The starting design was an 82-residue minibinder modelled against the phosphohistidine phosphatase SixA from a Nitrospirales bacterium, and it met the target with its first two helices. Nothing here was measured for binding: the structures and the effects of mutations all came from computation.

Target sequence: MQLYLMRHGEAEPELTNEKRPLSETGRNDIQRVAAFVRANIAVKVDTVFHSGKTRARETAEIIFSAVTSSMLMQIDKHLSPNADPEIWKDRLVGERENLMLVGHLPHLNRLGALLVCADALQTVVNFSTGTLVCLESHDSESWVVRWVITPEFLKRQMMGHAE

Starting binder sequence: SAKEILKQYRKELKGIKDVKDLKNFINDLLEEAMDLKKAGELDGEEKEEFIELFREAFAEYLEKGDKEAEEILKKIEERIRQ

The binder's first helix lay along the target's Asn82, Pro106, Asn109 and Leu121. Its second helix ran past the target's Pro13, Glu14 and Leu15 and presented acidic side chains to a basic patch formed by Arg20, Lys53 and Arg55. Each round made one mutation in the best design so far and was judged against that design.

Round 1 changed tyrosine 9 to leucine in the first helix, where the aromatic ring had packed on the target's Asn82 and Pro106. The mutation was predicted to be damaging. No reliable pose emerged for the variant, so its contacts could not be read. Leucine is hydrophobic but shorter and has no hydroxyl, and it may have been unable to span the same surface.

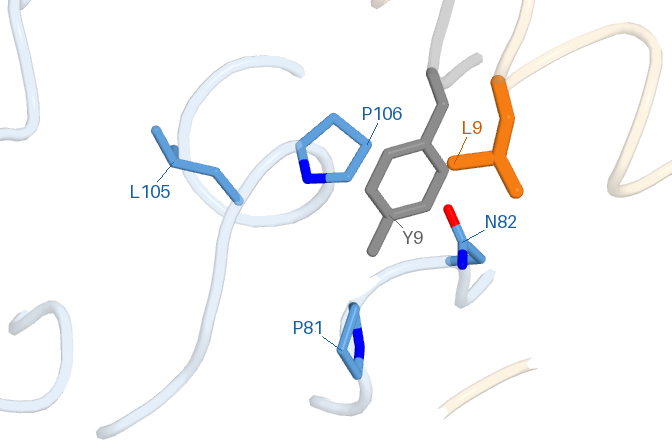
Tyrosine 9 to leucine near the target's Asn82 and Pro106, with the old side chain in gray, the new one in orange and target residues in blue. The close-ups each come from a single predicted structure, whose polar contacts are dashed; some don't hold up in repeat predictions, and the text doesn't count them.

Round 2 moved to the second helix with glutamate 31 to methionine. The glutamate had formed salt bridges with the target's Arg20, Lys53 and Arg55, though it also sat near the like-charged Glu14. This substitution was predicted to be severely damaging, and the binder could not be placed with confidence. Attraction to the basic patch evidently mattered more than any repulsion from Glu14.

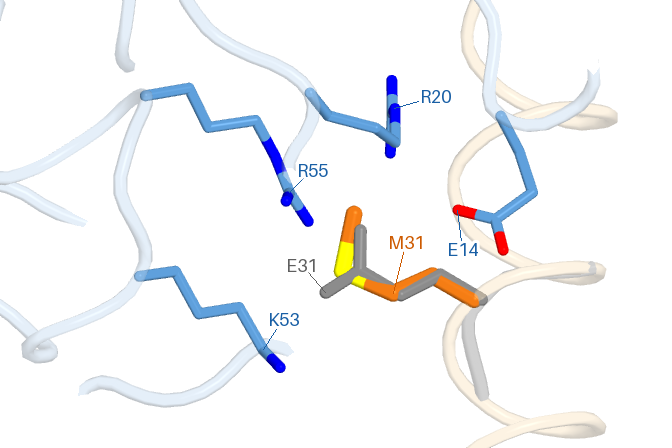
Glutamate 31 to methionine, laid onto the earlier design's pose, with the target's Glu14, Arg20, Lys53 and Arg55.

In round 3 the mutation was glutamine 8 to asparagine, at a first-helix position that had rested against the target's Asn82. It was predicted to be strongly advantageous, and the variant became the best design so far. Asn8 packed on the target's Pro106, while the binder's Asp28 gained a salt bridge with Arg7. The binder's Glu31 stopped packing on Lys53 but kept its salt bridge there. The shorter amide may have let the whole binder settle more favorably.

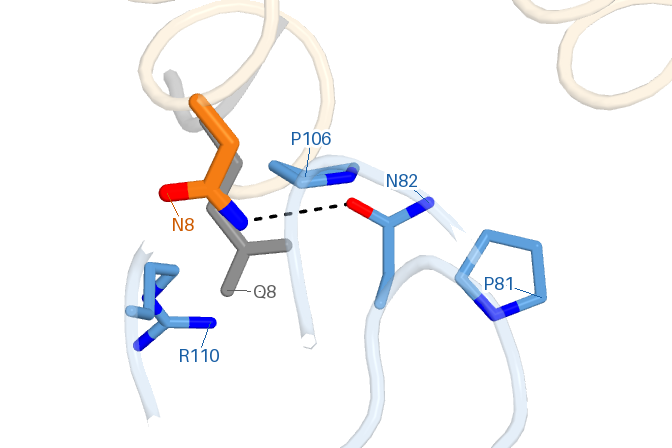
Glutamine 8 to asparagine, shown with the target's Pro81, Asn82, Pro106 and Arg110.

Round 4 tried aspartate 28 to isoleucine, replacing a second-helix carboxylate that was paired with the target's Arg7 and Arg20. The predicted effect was damaging. Ile28 packed on the target's Pro81, and the pose shifted. The binder's Tyr9 traded Pro106 for Asn82 and its Glu12 reached Arg110, while Ile5 lost Asn82 and Lys11 lost its hydrogen bond to Leu121. The new contacts apparently could not make up for the missing charge pairs.

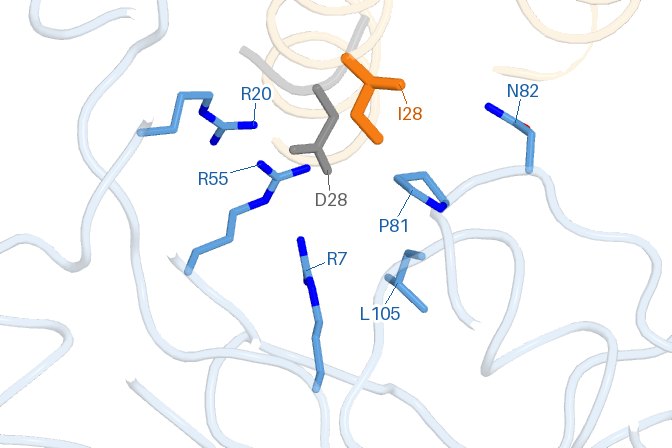
Aspartate 28 to isoleucine among the target's Arg7, Arg20, Arg55 and Pro81.

The same arginine-paired residue was changed in round 5, this time as aspartate 28 to glutamine. The result was predicted to be very damaging. Gln28 packed on the target's Pro81 and hydrogen bonded to the backbone of Leu105, but the binder's Glu31 lost its salt bridge with Arg20. A neutral amide can make hydrogen bonds, yet it cannot balance an arginine's charge, which was probably what this site needed.

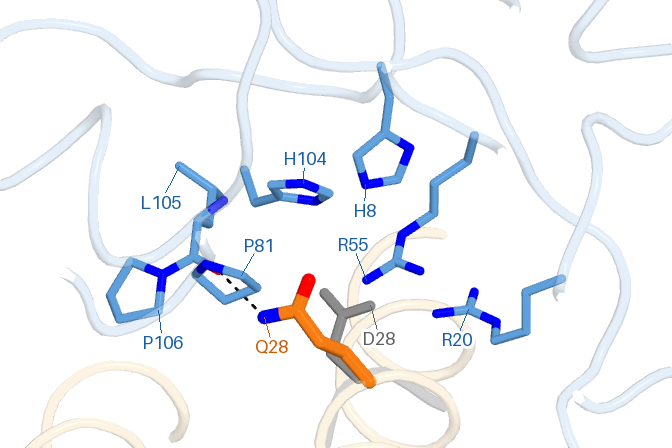
Aspartate 28 to glutamine, with the target's Arg20, Arg55, Pro81 and Leu105.

Round 6 took glutamate 32 to histidine in the second helix, where the glutamate had hydrogen bonded to the target's Asn82. A heavily damaging effect was predicted. His32 still made that bond and also packed on Asn82, and the binder's Asn8 picked up Arg110, although Lys11 lost its bond to the Leu121 backbone. These contacts did not account for so large a drop. Losing a negative charge near a basic surface may have contributed.

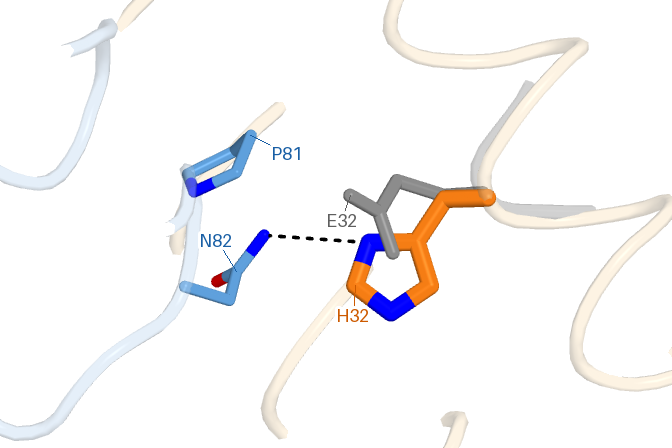
Glutamate 32 to histidine beside the target's Pro81 and Asn82.

Round 7 was glutamate 31 to arginine, reversing the charge of the residue that bridged to the target's Arg20, Lys53 and Arg55 and lay close to Glu14. Like methionine, arginine was predicted to be severely damaging, and it left no trustworthy pose. It might in principle have paired with Glu14, but it would also have faced the basic patch. Both results suggested that the negative charge was the valuable feature.

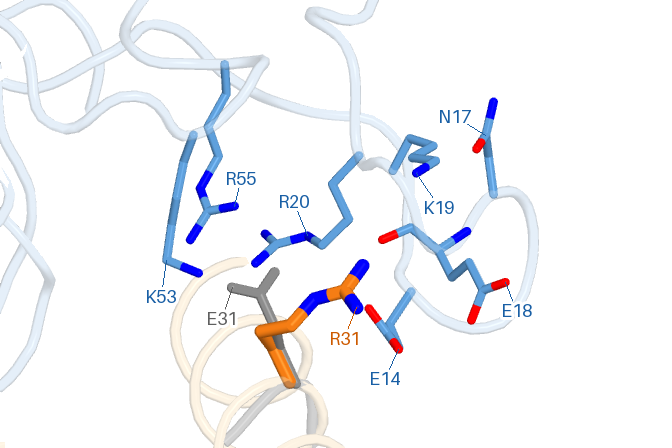
Glutamate 31 to arginine, laid onto the earlier design's pose, with the target's Glu14, Glu18, Arg20, Lys53 and Arg55.

In round 8, aspartate 28 to tyrosine put an aromatic ring in place of the partner of the target's Arg7 and Arg20. This was predicted to be highly damaging. The binding mode became uncertain, plausibly because the mutation both removed the charge and added bulk.

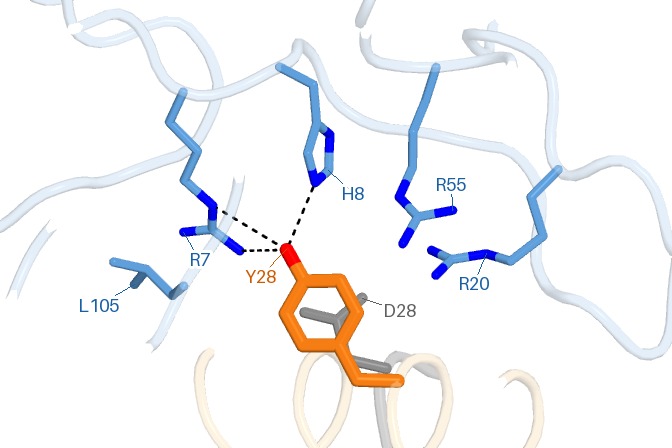
Aspartate 28 to tyrosine near the target's Arg7, His8, Arg20, Arg55 and Leu105.

Round 9 tested aspartate 28 to serine, a small polar replacement for that same partner of Arg7 and Arg20. Serine was also predicted to be very damaging. It only grazed the target's Arg20 and Leu105, while the binder's Glu31 lost its bridge to Arg20 and Lys11 its hydrogen bond to Leu121. With small, amide, branched and aromatic replacements all faring worse, the missing carboxylate was a likelier common cause than size.

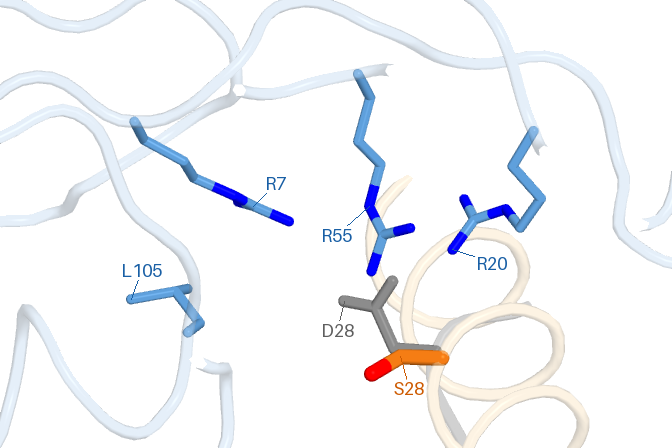
Aspartate 28 to serine, with the target's Arg7, Arg20, Arg55 and Leu105.

Round 10 repeated tyrosine 9 to leucine, now in the design carrying Asn8, where the ring packed on the target's Pro106. Here the mutation was predicted to be strongly damaging, and again no dependable pose was found. Aromatic rings often stack well against proline, and leucine may have been a poor substitute for that flat face in either design.

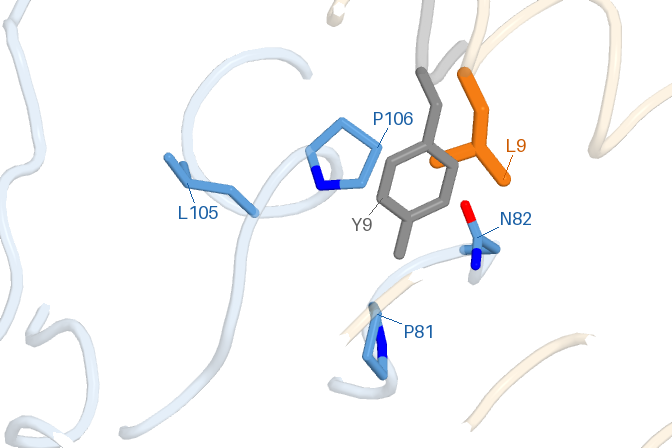
Tyrosine 9 to leucine in the Asn8 design, near the target's Asn82, Leu105 and Pro106.

Round 11 made the mutation lysine 11 to methionine in the first helix. The lysine had packed on the target's Leu121 and hydrogen bonded to its backbone. Methionine was predicted to be tolerated, with essentially no change, and it was not carried forward. Met11 kept the packing without the hydrogen bond, which suggested that neither the lysine's charge nor that bond was essential.

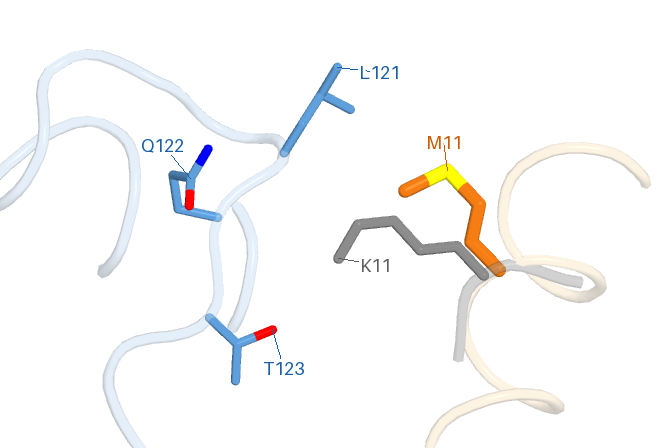
Lysine 11 to methionine beside the target's Leu121, Gln122 and Thr123.

Round 12 addressed the same contact with Leu121 through lysine 11 to histidine. The change was predicted to be advantageous and joined Asn8 in the best design so far. His11 both packed on the target's Leu121 and hydrogen bonded to its backbone, and the binder's Tyr9 gained a hydrogen bond to Asn82. A compact ring may have supplied these contacts with less flexibility to give up than either lysine or methionine.

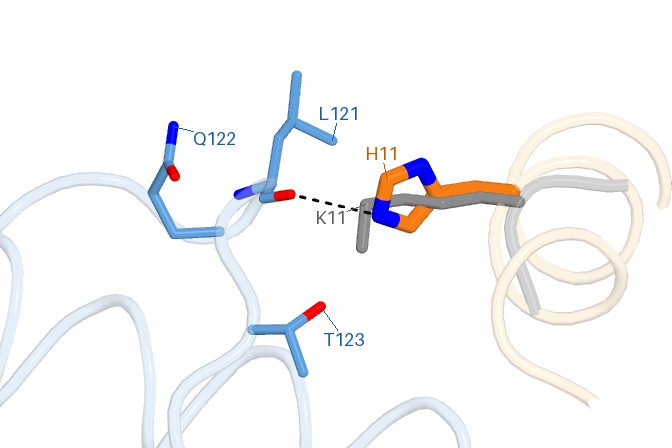
Lysine 11 to histidine beside the target's Leu121, Gln122 and Thr123.

In round 13 the mutation was asparagine 8 to tyrosine. By then the asparagine was hydrogen bonded to the target's Asn82. The prediction was that tyrosine would be severely damaging, and the complex had no convincing pose. Since asparagine had also outdone the longer glutamine, the likely explanation was limited room at this position.

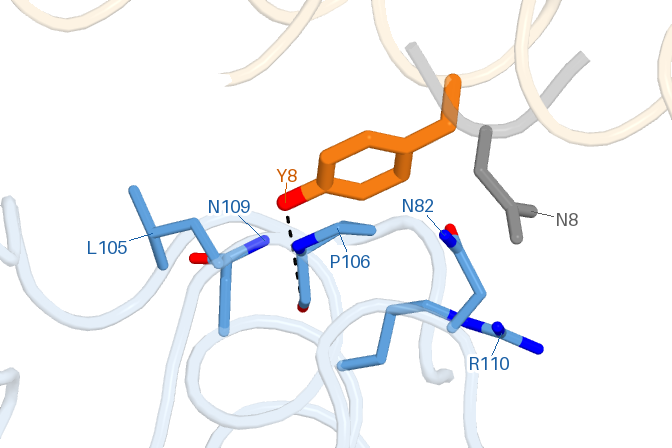
Asparagine 8 to tyrosine among the target's Asn82, Pro106, Asn109 and Arg110.

Round 14 changed aspartate 21 to valine, at a second-helix position that only brushed the target's Asn126 and Ser128. It was predicted to be damaging. Val21 made no consistent contact with the target, although the binder's Arg79 gained a salt bridge with Glu14. The contacts offered little explanation, but valine is a weak helix former and may have been ill suited to this polar edge.

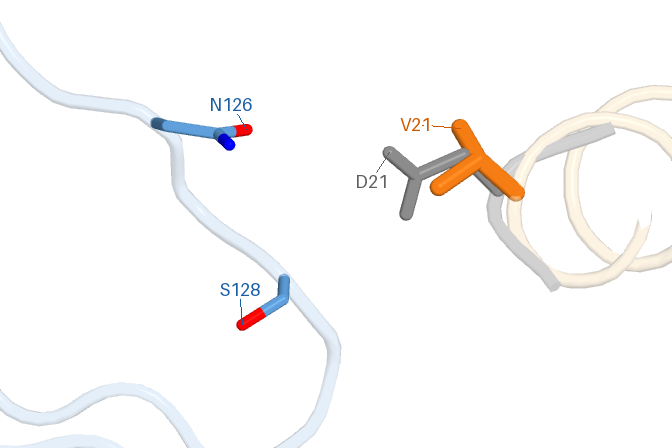
Aspartate 21 to valine near the target's Asn126 and Ser128.

Round 15 was isoleucine 5 to leucine, exchanging isomers where the first helix packed on the target's Asn82. Conservative as it looked, the swap was predicted to be very damaging. Leu5 still packed on Asn82 and the binder's Asp21 gained a salt bridge with Arg7, but Tyr9 lost its hydrogen bond to Asn82. The different branching may have disturbed the fit there, though the size of the effect remained unexplained.

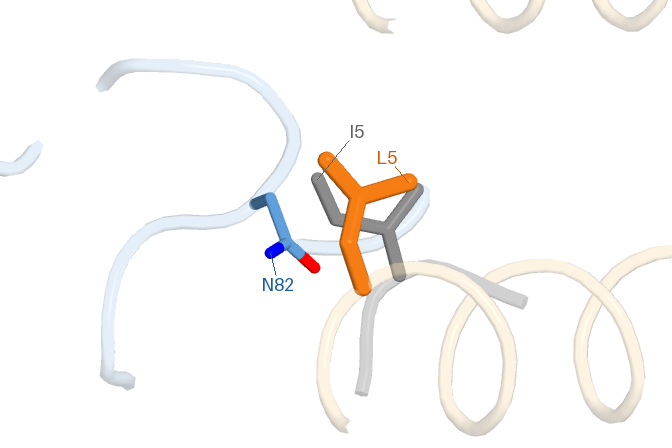
Isoleucine 5 to leucine next to the target's Asn82.

Round 16 tried asparagine 24 to glutamine in the second helix, where the asparagine had made only glancing contact with the target's Arg7, Glu10 and Thr129. This mutation was predicted to be advantageous and was kept. Gln24 packed on Glu10 and Thr129 and hydrogen bonded to the backbone of the target's Ala11, while the binder's Asp35 lost its salt bridge with Lys53. The extra methylene probably brought the amide within reach of the target's loop.

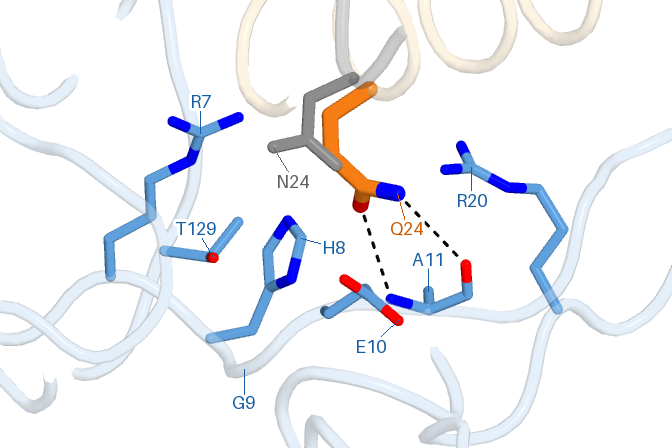
Asparagine 24 to glutamine, with the target's Arg7, Glu10, Ala11 and Thr129.

The best design overall combined glutamine 8 to asparagine, lysine 11 to histidine and asparagine 24 to glutamine. It was predicted to be far better than the start, with a confidently modelled interface.

Final binder sequence: SAKEILKNYRHELKGIKDVKDLKQFINDLLEEAMDLKKAGELDGEEKEEFIELFREAFAEYLEKGDKEAEEILKKIEERIRQ

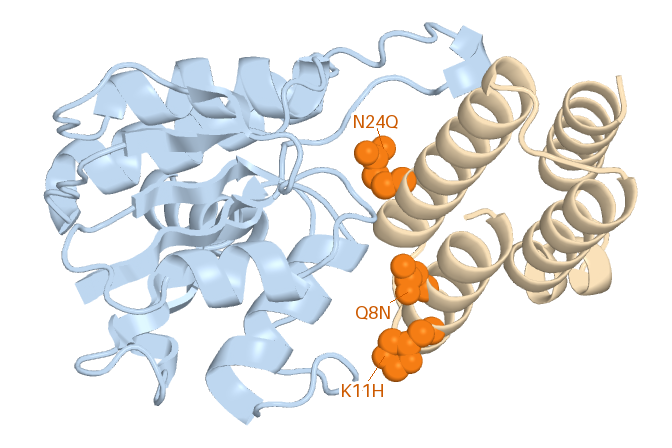
The whole final complex, with the target in pale blue, the binder in pale orange and the side chains that differ from the start as orange spheres.

Above all, the predictions favored carboxylates at binder positions 28 and 31, facing the target's Arg7, Arg20, Lys53 and Arg55. Every replacement tried there did harm, even when it made new contacts. Around the target's Asn82 and Pro106, they favored isoleucine at position 5, a short amide at 8, tyrosine at 9 and glutamate at 32. Histidine at 11 suited the target's Leu121, glutamine at 24 had the length to reach the Ala11 backbone, and aspartate was preferred to valine at 21. The binder's Glu12, Lys20, Asn27 and Leu30 also contacted the target in the final model, but their preferences went untested. The changes to avoid, on these predictions, were removing or reversing the negative charge opposite the basic patch, adding bulk at position 8, and substituting leucine at position 5 or 9.